Scientist: The target is the CRISPR-associated endoribonuclease Cas2 from Peptostreptococcaceae: MFVWVIYDIKLNKTRNRVIKQCKKYGLYRVQKSVFFGDIDLKALGSLKVLIRYIIDFKEDSVYVFPMTKKHLDEARFIGLSFDKSLVTGQTESIFF

The starting binder is a nanobody: QVKLEESGGGSVQAGGSLRLSCAASGHISKYSAMGWFRQVPGKEREGVARILPAFDLPWYADSVRDRFTISQDNAKNTVYLQMNSLKLEDTAIYYCTLVDLEKTPYDESHLVWGQGTQVTVSS

Predicted structure:
Amino acid sequence: MFVWVIYDIKLNKTRNRVIKQCKKYGLYRVQKSVFFGDIDLKALGSLKVLIRYIIDFKEDSVYVFPMTKKHLDEARFIGLSFDKSLVTGQTESIFF
Amino acid sequence: QVKLEESGGGSVQAGGSLRLSCAASGHISKYSAMGWFRQVPGKEREGVARILPAFDLPWYADSVRDRFTISQDNAKNTVYLQMNSLKLEDTAIYYCTLVDLEKTPYDESHLVWGQGTQVTVSS
Repeated sequence: MFVWVIYDIKLNKTRNRVIKQCKKYGLYRVQKSVFFGDIDLKALGSLKVLIRYIIDFKEDSVYVFPMTKKHLDEARFIGLSFDKSLVTGQTESIFF
Repeated sequence: QVKLEESGGGSVQAGGSLRLSCAASGHISKYSAMGWFRQVPGKEREGVARILPAFDLPWYADSVRDRFTISQDNAKNTVYLQMNSLKLEDTAIYYCTLVDLEKTPYDESHLVWGQGTQVTVSS
């Protein structure tokens, strides 16, 4: 499944730990505070638990948004943006 | 109905060592984190150390890093805090905690506190 992970994390040390986990789970850093990629449901569950453990629940925020392939195909990236083919090209055979 | 059983507190001279133990009983979810907060009288509780056993992932407050070590025995649902090179400022009541990371913070059962154990460091 495709997911967006969008965060606002106060402490640099905490932010770097979240970045490391997002990369470890195969998500791409598409903007400074934004990750996107294809992840299976069990791996997403593990990633969410790790993020909750790492962050300061009172000071930090993390949003996790699921996206279907259809919605990704209809989405428009405007300006200097992430290349969708890095994600869709690797998973196209799964959708058929 | 998770219960925490704490042990291992007491008095020690500065530079000494103590080991705290906390055993959880009841229904313990796979993604429960366990650890310690401490409270000096007249001050707010502060986190000391915690571990997420499912990932063997420890965390330490900066004030105790390199002196304290948290470890686990998953077969017994037990965590240990080895406290070395103890200082006067480590004197506090130490509370074991369990956090169910699959529950929201608004669920009253997401966080369980032990009754606390006194650690006293003297010169």

Where do they meet?

Colleague: On a mostly helical patch of Cas2. Numbering runs sequentially along each chain, without an antibody scheme. The nanobody's three binding loops, CDR1 to CDR3, gather around target Tyr53 and reach Ser46, Val49, Leu50, Arg52 and the loop residue Phe57. In the binder's framework, Asp62 forms a salt bridge with target Lys13, and Arg65 lies close to that same lysine. These structures and all effects on binding come from computation, so treat them as plausible estimates rather than measurements.

Scientist: Take the starting nanobody as the parent. What does arginine 50 to glutamate do in CDR2?

Colleague: That mutant is strongly disfavored by the calculation. The parent's Arg50 rests against target Tyr53, hydrogen bonds to it through its own backbone, and uses its side chain to bond to the tyrosine's backbone. With glutamate, no reliable binding arrangement is predicted. A shorter, negative side chain presumably cannot replace arginine as a hydrogen bond donor.

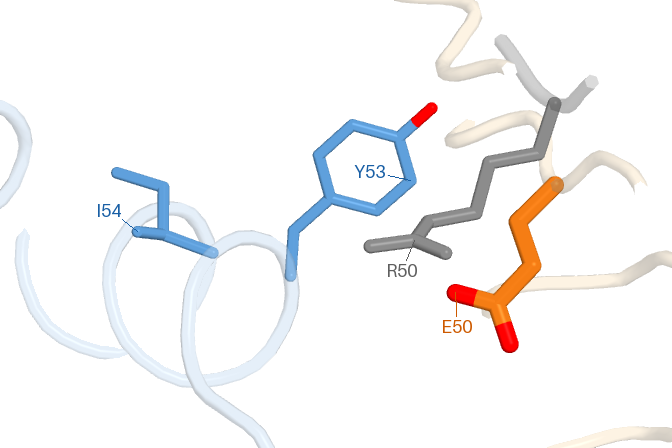
Arginine 50 (gray) to glutamate (orange), with target Tyr53 and Ile54 in blue. The close-ups each come from a single predicted structure, whose polar contacts are dashed; the description keeps to bonds found in a majority of the models.

Scientist: What about leucine 101 to aspartate, in CDR3?

Colleague: The calculation disfavors it heavily. Leu101 lies against target Val49, Arg52 and Tyr53, and its backbone hydrogen bonds to Arg52. Aspartate might seem a natural partner for that arginine, but the mutant has no dependable placement. Burying a charge among those side chains probably costs too much.

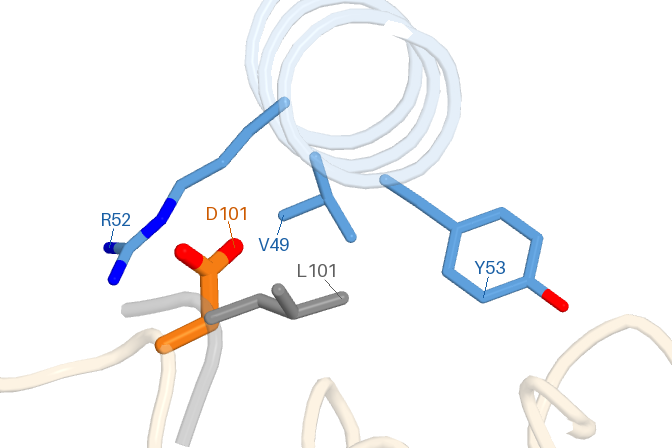
Leucine 101 to aspartate, overlaid on the parent's pose beside target Val49, Arg52 and Tyr53.

Scientist: And alanine 33 to leucine, in CDR1?

Colleague: It is disfavored by a wide margin. The methyl group of Ala33 touches target Tyr53, and with leucine the predicted complex becomes uncertain. The likely reason is crowding, since extra hydrophobic bulk helps only where there is room for it.

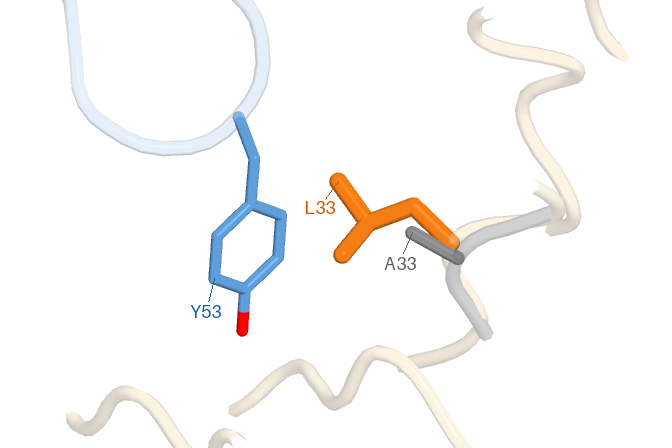
Alanine 33 to leucine, overlaid on the parent's pose beside target Tyr53.

Scientist: How does arginine 50 to phenylalanine fare?

Colleague: It is disfavored, though less severely than glutamate. A ring could in principle preserve some of arginine's packing against target Tyr53, but it cannot supply the side-chain hydrogen bond. That remains an inference, because the calculation cannot place this mutant with confidence.

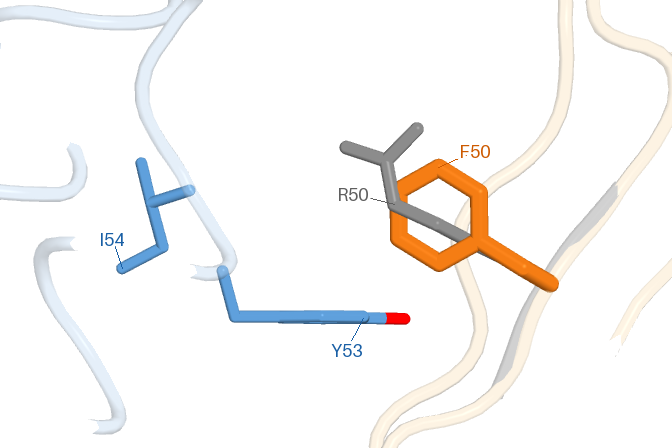
Arginine 50 to phenylalanine, overlaid on the parent's pose near target Tyr53 and Ile54.

Scientist: What happens with leucine 57 to lysine, in CDR2?

Colleague: The calculation strongly disfavors it. Leu57 presses against target Tyr53 and hydrogen bonds to it through the binder's backbone, whereas the lysine mutant finds no convincing fit. Lysine has the same backbone atoms, so the trouble presumably lies in putting a flexible, charged side chain beside the ring.

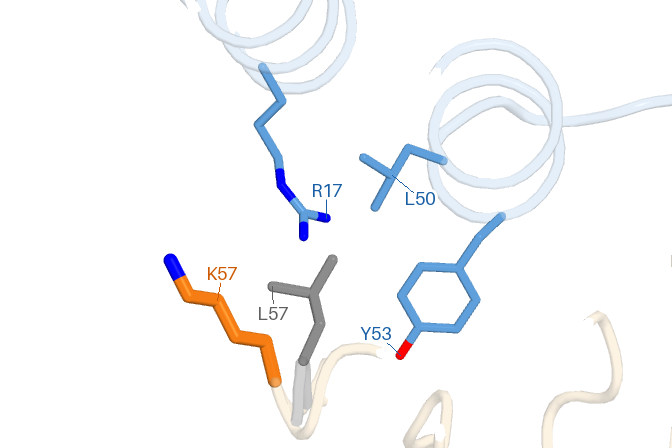
Leucine 57 to lysine, overlaid on the parent's pose with target Arg17, Leu50 and Tyr53.

Scientist: And proline 105 to asparagine, in CDR3?

Colleague: This mutant is strongly favored by the calculation and becomes the parent. Pro105 rests on target Phe57, while asparagine only grazes Phe57 and Arg52. The gains lie elsewhere: binder Asp107 meets Phe57, binder Leu52 reaches target Val49, and the backbone of binder Glu102 bonds to Arg52. Meanwhile binder Lys103 loses its bond to Arg52, and binder Leu101 leaves Val49. Removing proline's constraint may let the loop settle more comfortably.

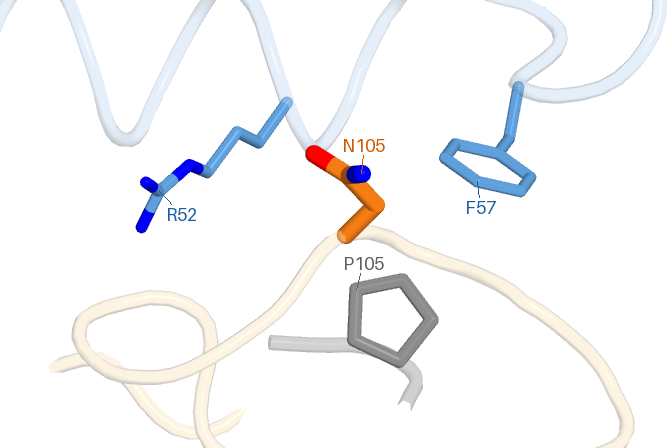
Proline 105 to asparagine near target Arg52 and Phe57, with the earlier binder overlaid on the mutant's pose.

Scientist: On that parent, what does leucine 101 to valine do?

Colleague: It comes out about even, so leucine stays. Leucine's packing on target Tyr53 and backbone bond to Arg52 give way to faint contact with those residues and Val49. Binder Leu52 also loses Val49, and binder Trp59 loses a backbone bond to Tyr53. New contacts appear to compensate: binder Leu57 meets target Ile54, binder Glu102 meets Val49, and binder Tyr106 bonds to Arg52, backbone to backbone.

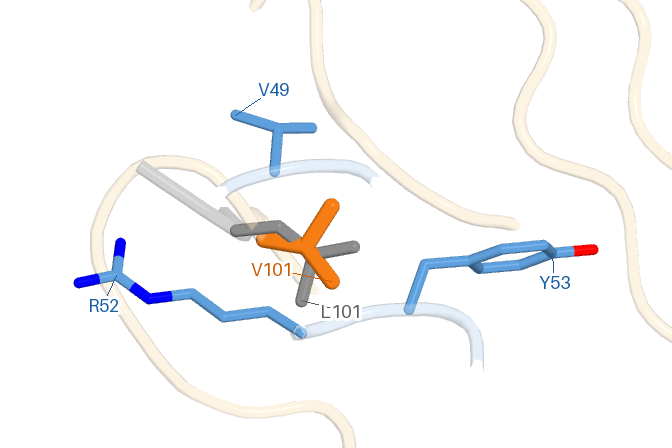
Leucine 101 to valine, with target Val49, Arg52 and Tyr53.

Scientist: What about leucine 111 to phenylalanine, farther along CDR3?

Colleague: The calculation favors it, and Phe111 joins Asn105 in the parent. Neither leucine nor phenylalanine keeps a consistent contact with Cas2 here, although binder Leu52 gains packing against target Leu50. The larger side chain may support the loops from within the nanobody, but the contacts do not establish a cause.

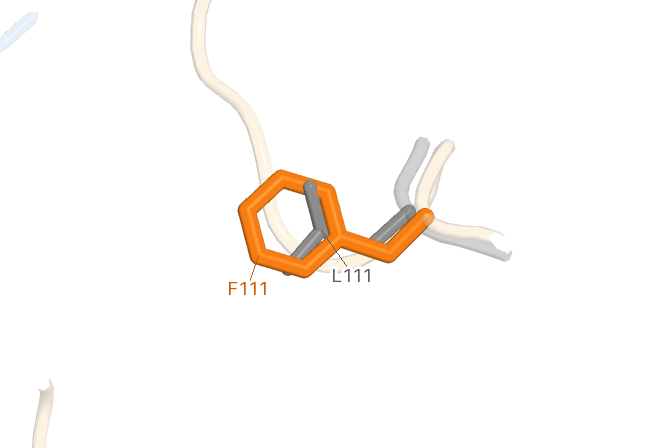
Leucine 111 to phenylalanine, with no target residue close enough to draw.

Scientist: How does tryptophan 59 to glutamine, in CDR2, compare?

Colleague: It is neither favored nor disfavored, and the parent keeps tryptophan. Trp59 bonds to target Tyr53 through its backbone, while glutamine hydrogen bonds to target Arg17 instead. Binder Leu52 and Leu57 lose their packing on target Leu50 and Tyr53 respectively, and the salt bridge to target Lys13 goes. The new bond may offset those losses.

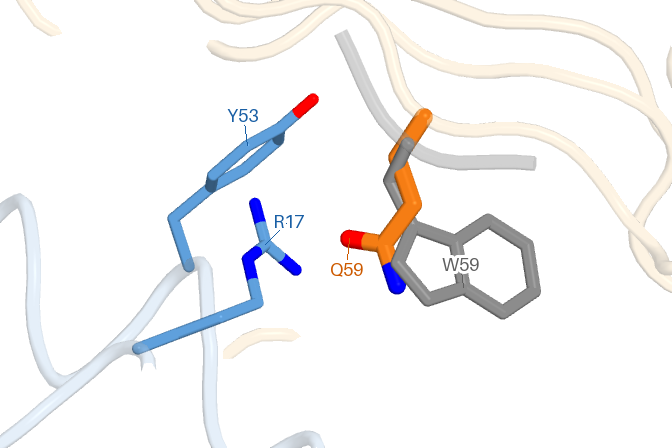
Tryptophan 59 to glutamine, with target Arg17 and Tyr53.

Scientist: And threonine 104 to proline, in CDR3?

Colleague: That mutation is sharply disfavored. Thr104 only brushes target Arg52, and proline makes no lasting contact. However, binder Asn105 and Asp107, which both rest on target Phe57 in this parent, lose that packing as binder Tyr106 takes it up. Binder Leu52 also leaves target Leu50. Proline probably bends the loop into a less suitable shape.

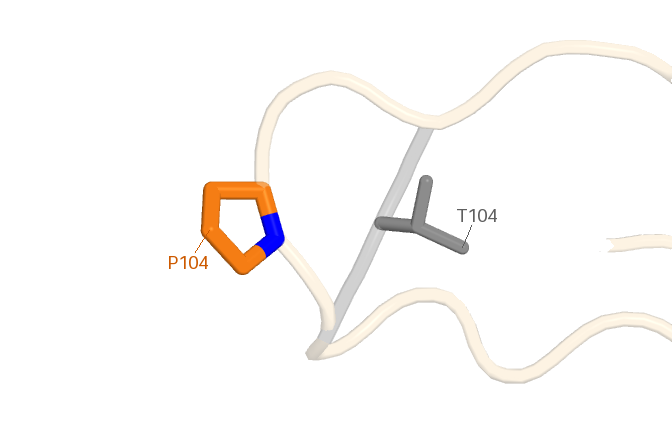
Threonine 104 to proline, with no target residue near enough to show.

Scientist: What does aspartate 107 to phenylalanine do in the same loop?

Colleague: The calculation disfavors it by a large margin. Both side chains lie against target Phe57, so pairing two aromatic rings brings no evident reward. Elsewhere, binder Leu52 loses target Leu50, and binder Asp62 loses its salt bridge to target Lys13. The bulkier residue may shift how the whole nanobody sits.

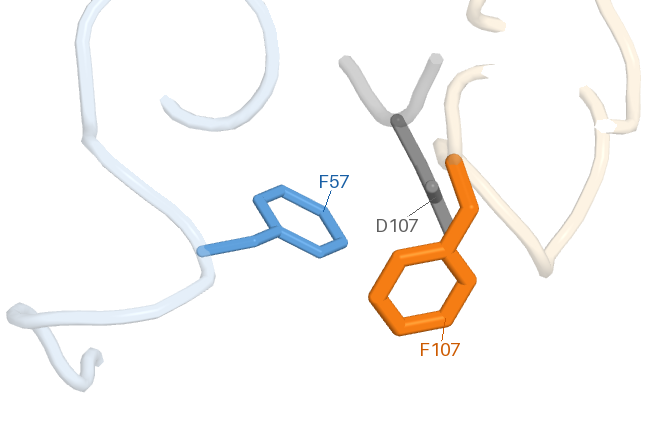
Aspartate 107 to phenylalanine, beside target Phe57.

Scientist: What about leucine 101 to threonine?

Colleague: It is strongly disfavored. In this parent Leu101 packs against target Arg52 and Tyr53 and keeps its backbone bond to Arg52, while the threonine mutant yields no trustworthy complex. Threonine is about the size of valine, which is tolerated in an earlier parent. Together with aspartate, that suggests polarity is the problem here.

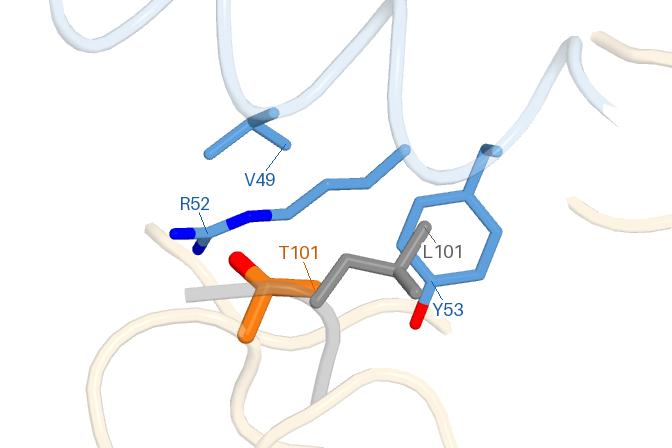
Leucine 101 to threonine, with target Val49, Arg52 and Tyr53.

Scientist: And threonine 104 to serine?

Colleague: The calculation sees little difference, so threonine remains. Either residue just skims target Arg52, and no other contacts change. Threonine's methyl group seems dispensable, which fits the idea that proline's penalty comes from restricting the backbone.

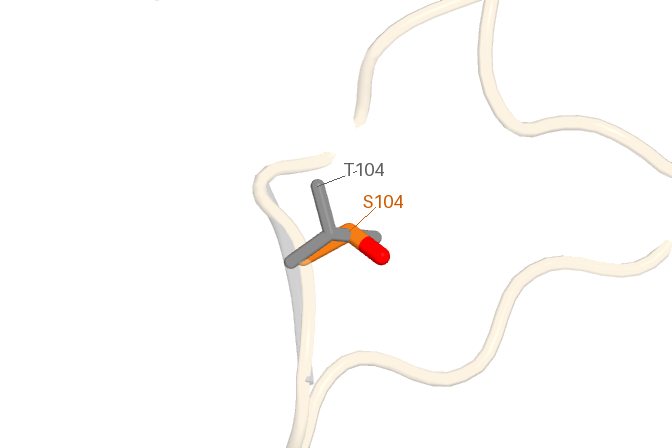
Threonine 104 to serine, with no target residue within drawing range.

Scientist: How does phenylalanine 55 to arginine fare, in CDR2?

Colleague: It is heavily disfavored by the calculation. The ring of Phe55 covers target Ser46 and Leu50, and with arginine the nanobody's position becomes uncertain. A charged, flexible side chain is probably a poor match for this stretch of helix, with its nonpolar leucine.

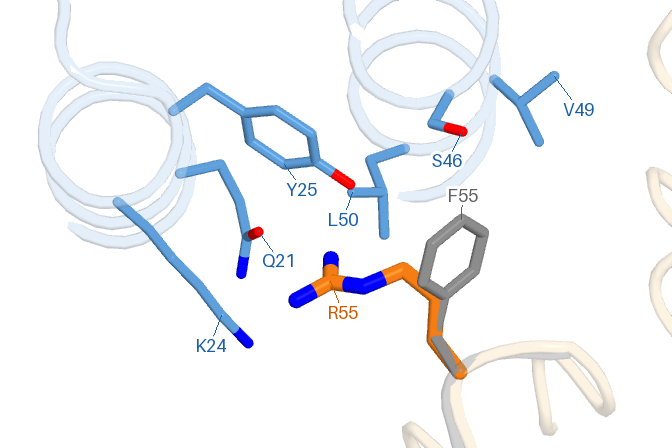
Phenylalanine 55 to arginine, overlaid on the parent's pose near target residues including Tyr25, Ser46, Val49 and Leu50.

Scientist: And phenylalanine 55 to serine?

Colleague: The calculation strongly disfavors that too. The ring's contacts with target Ser46 and Leu50 give way to a complex that cannot be modelled reliably. Serine is small and uncharged, so losing the broad nonpolar surface seems damaging enough by itself.

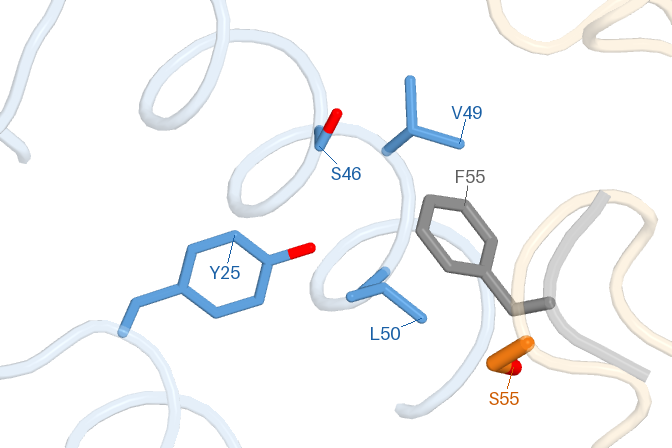
Phenylalanine 55 to serine, overlaid on the parent's pose with target Tyr25, Ser46, Val49 and Leu50.

Scientist: What about phenylalanine 55 to isoleucine?

Colleague: Isoleucine is also greatly disfavored. It still touches target Leu50 but no longer covers Ser46, and binder Asp62 loses its salt bridge to target Lys13. Hydrophobic character alone appears insufficient, and all three substitutions point to a need for the ring's reach and flat shape.

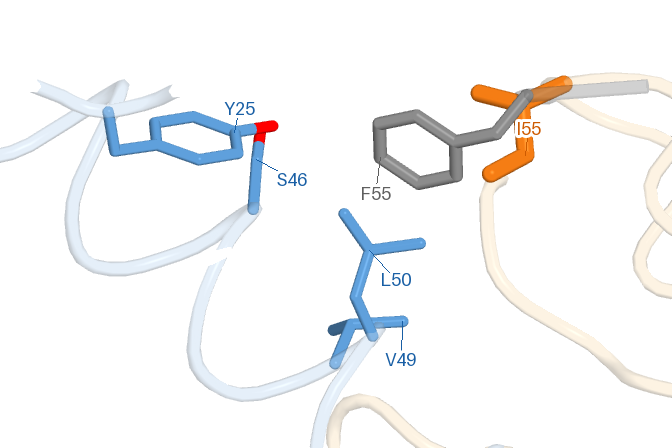
Phenylalanine 55 to isoleucine, with target Tyr25, Ser46, Val49 and Leu50.

Scientist: What does arginine 50 to serine do?

Colleague: The mutant is disfavored by a wide margin. Arginine's packing and hydrogen bonds with target Tyr53 are replaced by no well-defined interface. Serine can donate a hydrogen bond but is probably too short. Unlike glutamate, phenylalanine or serine, arginine offers length, packing surface and a donor together.

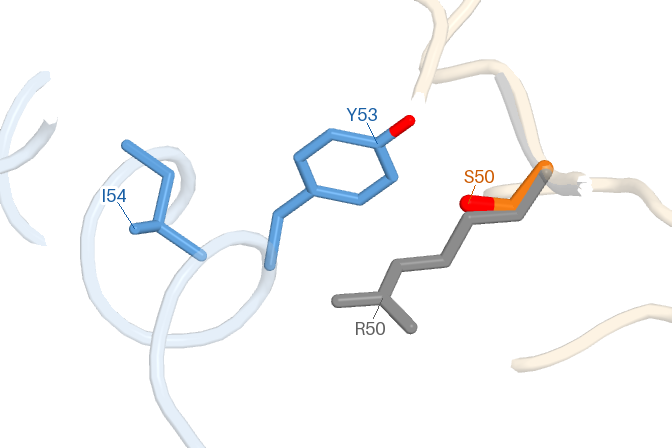
Arginine 50 to serine, overlaid on the parent's pose near target Tyr53 and Ile54.

Scientist: And tyrosine 106 to threonine, in CDR3?

Colleague: The calculation disfavors it strongly. Both residues make only glancing contact with target Arg52 and Phe57. Binder Trp59 gains packing on target Tyr53, while binder Leu52 loses target Leu50. Those small shifts do not explain so large a penalty, though the tyrosine may help shape its own loop.

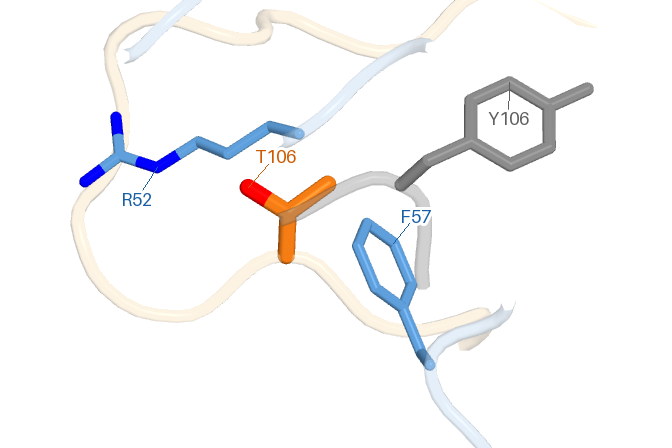
Tyrosine 106 to threonine near target Arg52 and Phe57, with the parent overlaid on the mutant's pose.

Scientist: Which design comes out best overall?

Colleague: The one carrying proline 105 to asparagine and leucine 111 to phenylalanine. It is strongly favored over the starting nanobody, and its interface is predicted with confidence.

Its sequence is: QVKLEESGGGSVQAGGSLRLSCAASGHISKYSAMGWFRQVPGKEREGVARILPAFDLPWYADSVRDRFTISQDNAKNTVYLQMNSLKLEDTAIYYCTLVDLEKTNYDESHFVWGQGTQVTVSS

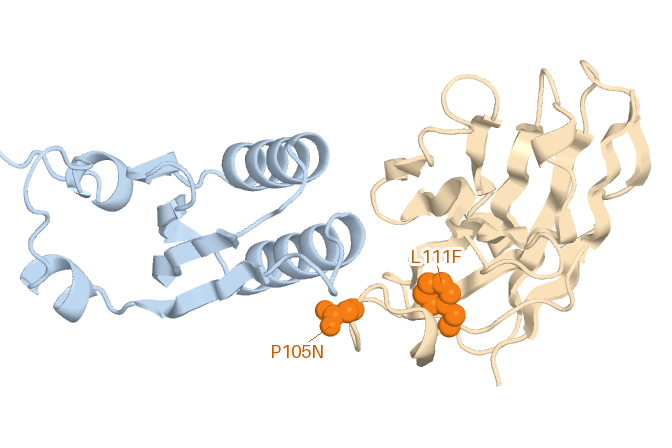
The whole final complex, with Cas2 pale blue, the nanobody pale orange and the side chains that differ from the start as orange spheres.

Scientist: So what does this target want from a binder?

Colleague: The predictions favor a close fit around target Tyr53. On the binder, that means a small residue at 33, arginine at 50, leucine at 57 and a nonpolar side chain at 101, either leucine or valine. Binder Leu52 adds packing, and the backbones of residues 50, 51, 57 and 59 offer hydrogen bonds to the tyrosine. Along the helix, the preference is for phenylalanine at binder position 55, covering target Ser46 and Leu50.

In CDR3, the favored design bonds to target Arg52 through the backbones of Leu101 and Glu102, and meets target Phe57 with Asn105 and Asp107. Aromatic residues at binder positions 106 and 111 are preferred despite little or no direct contact. The predictions argue against proline at 104 or 105, extra bulk at 33 or 107, polar residues at 101, and charge at 55 or 57.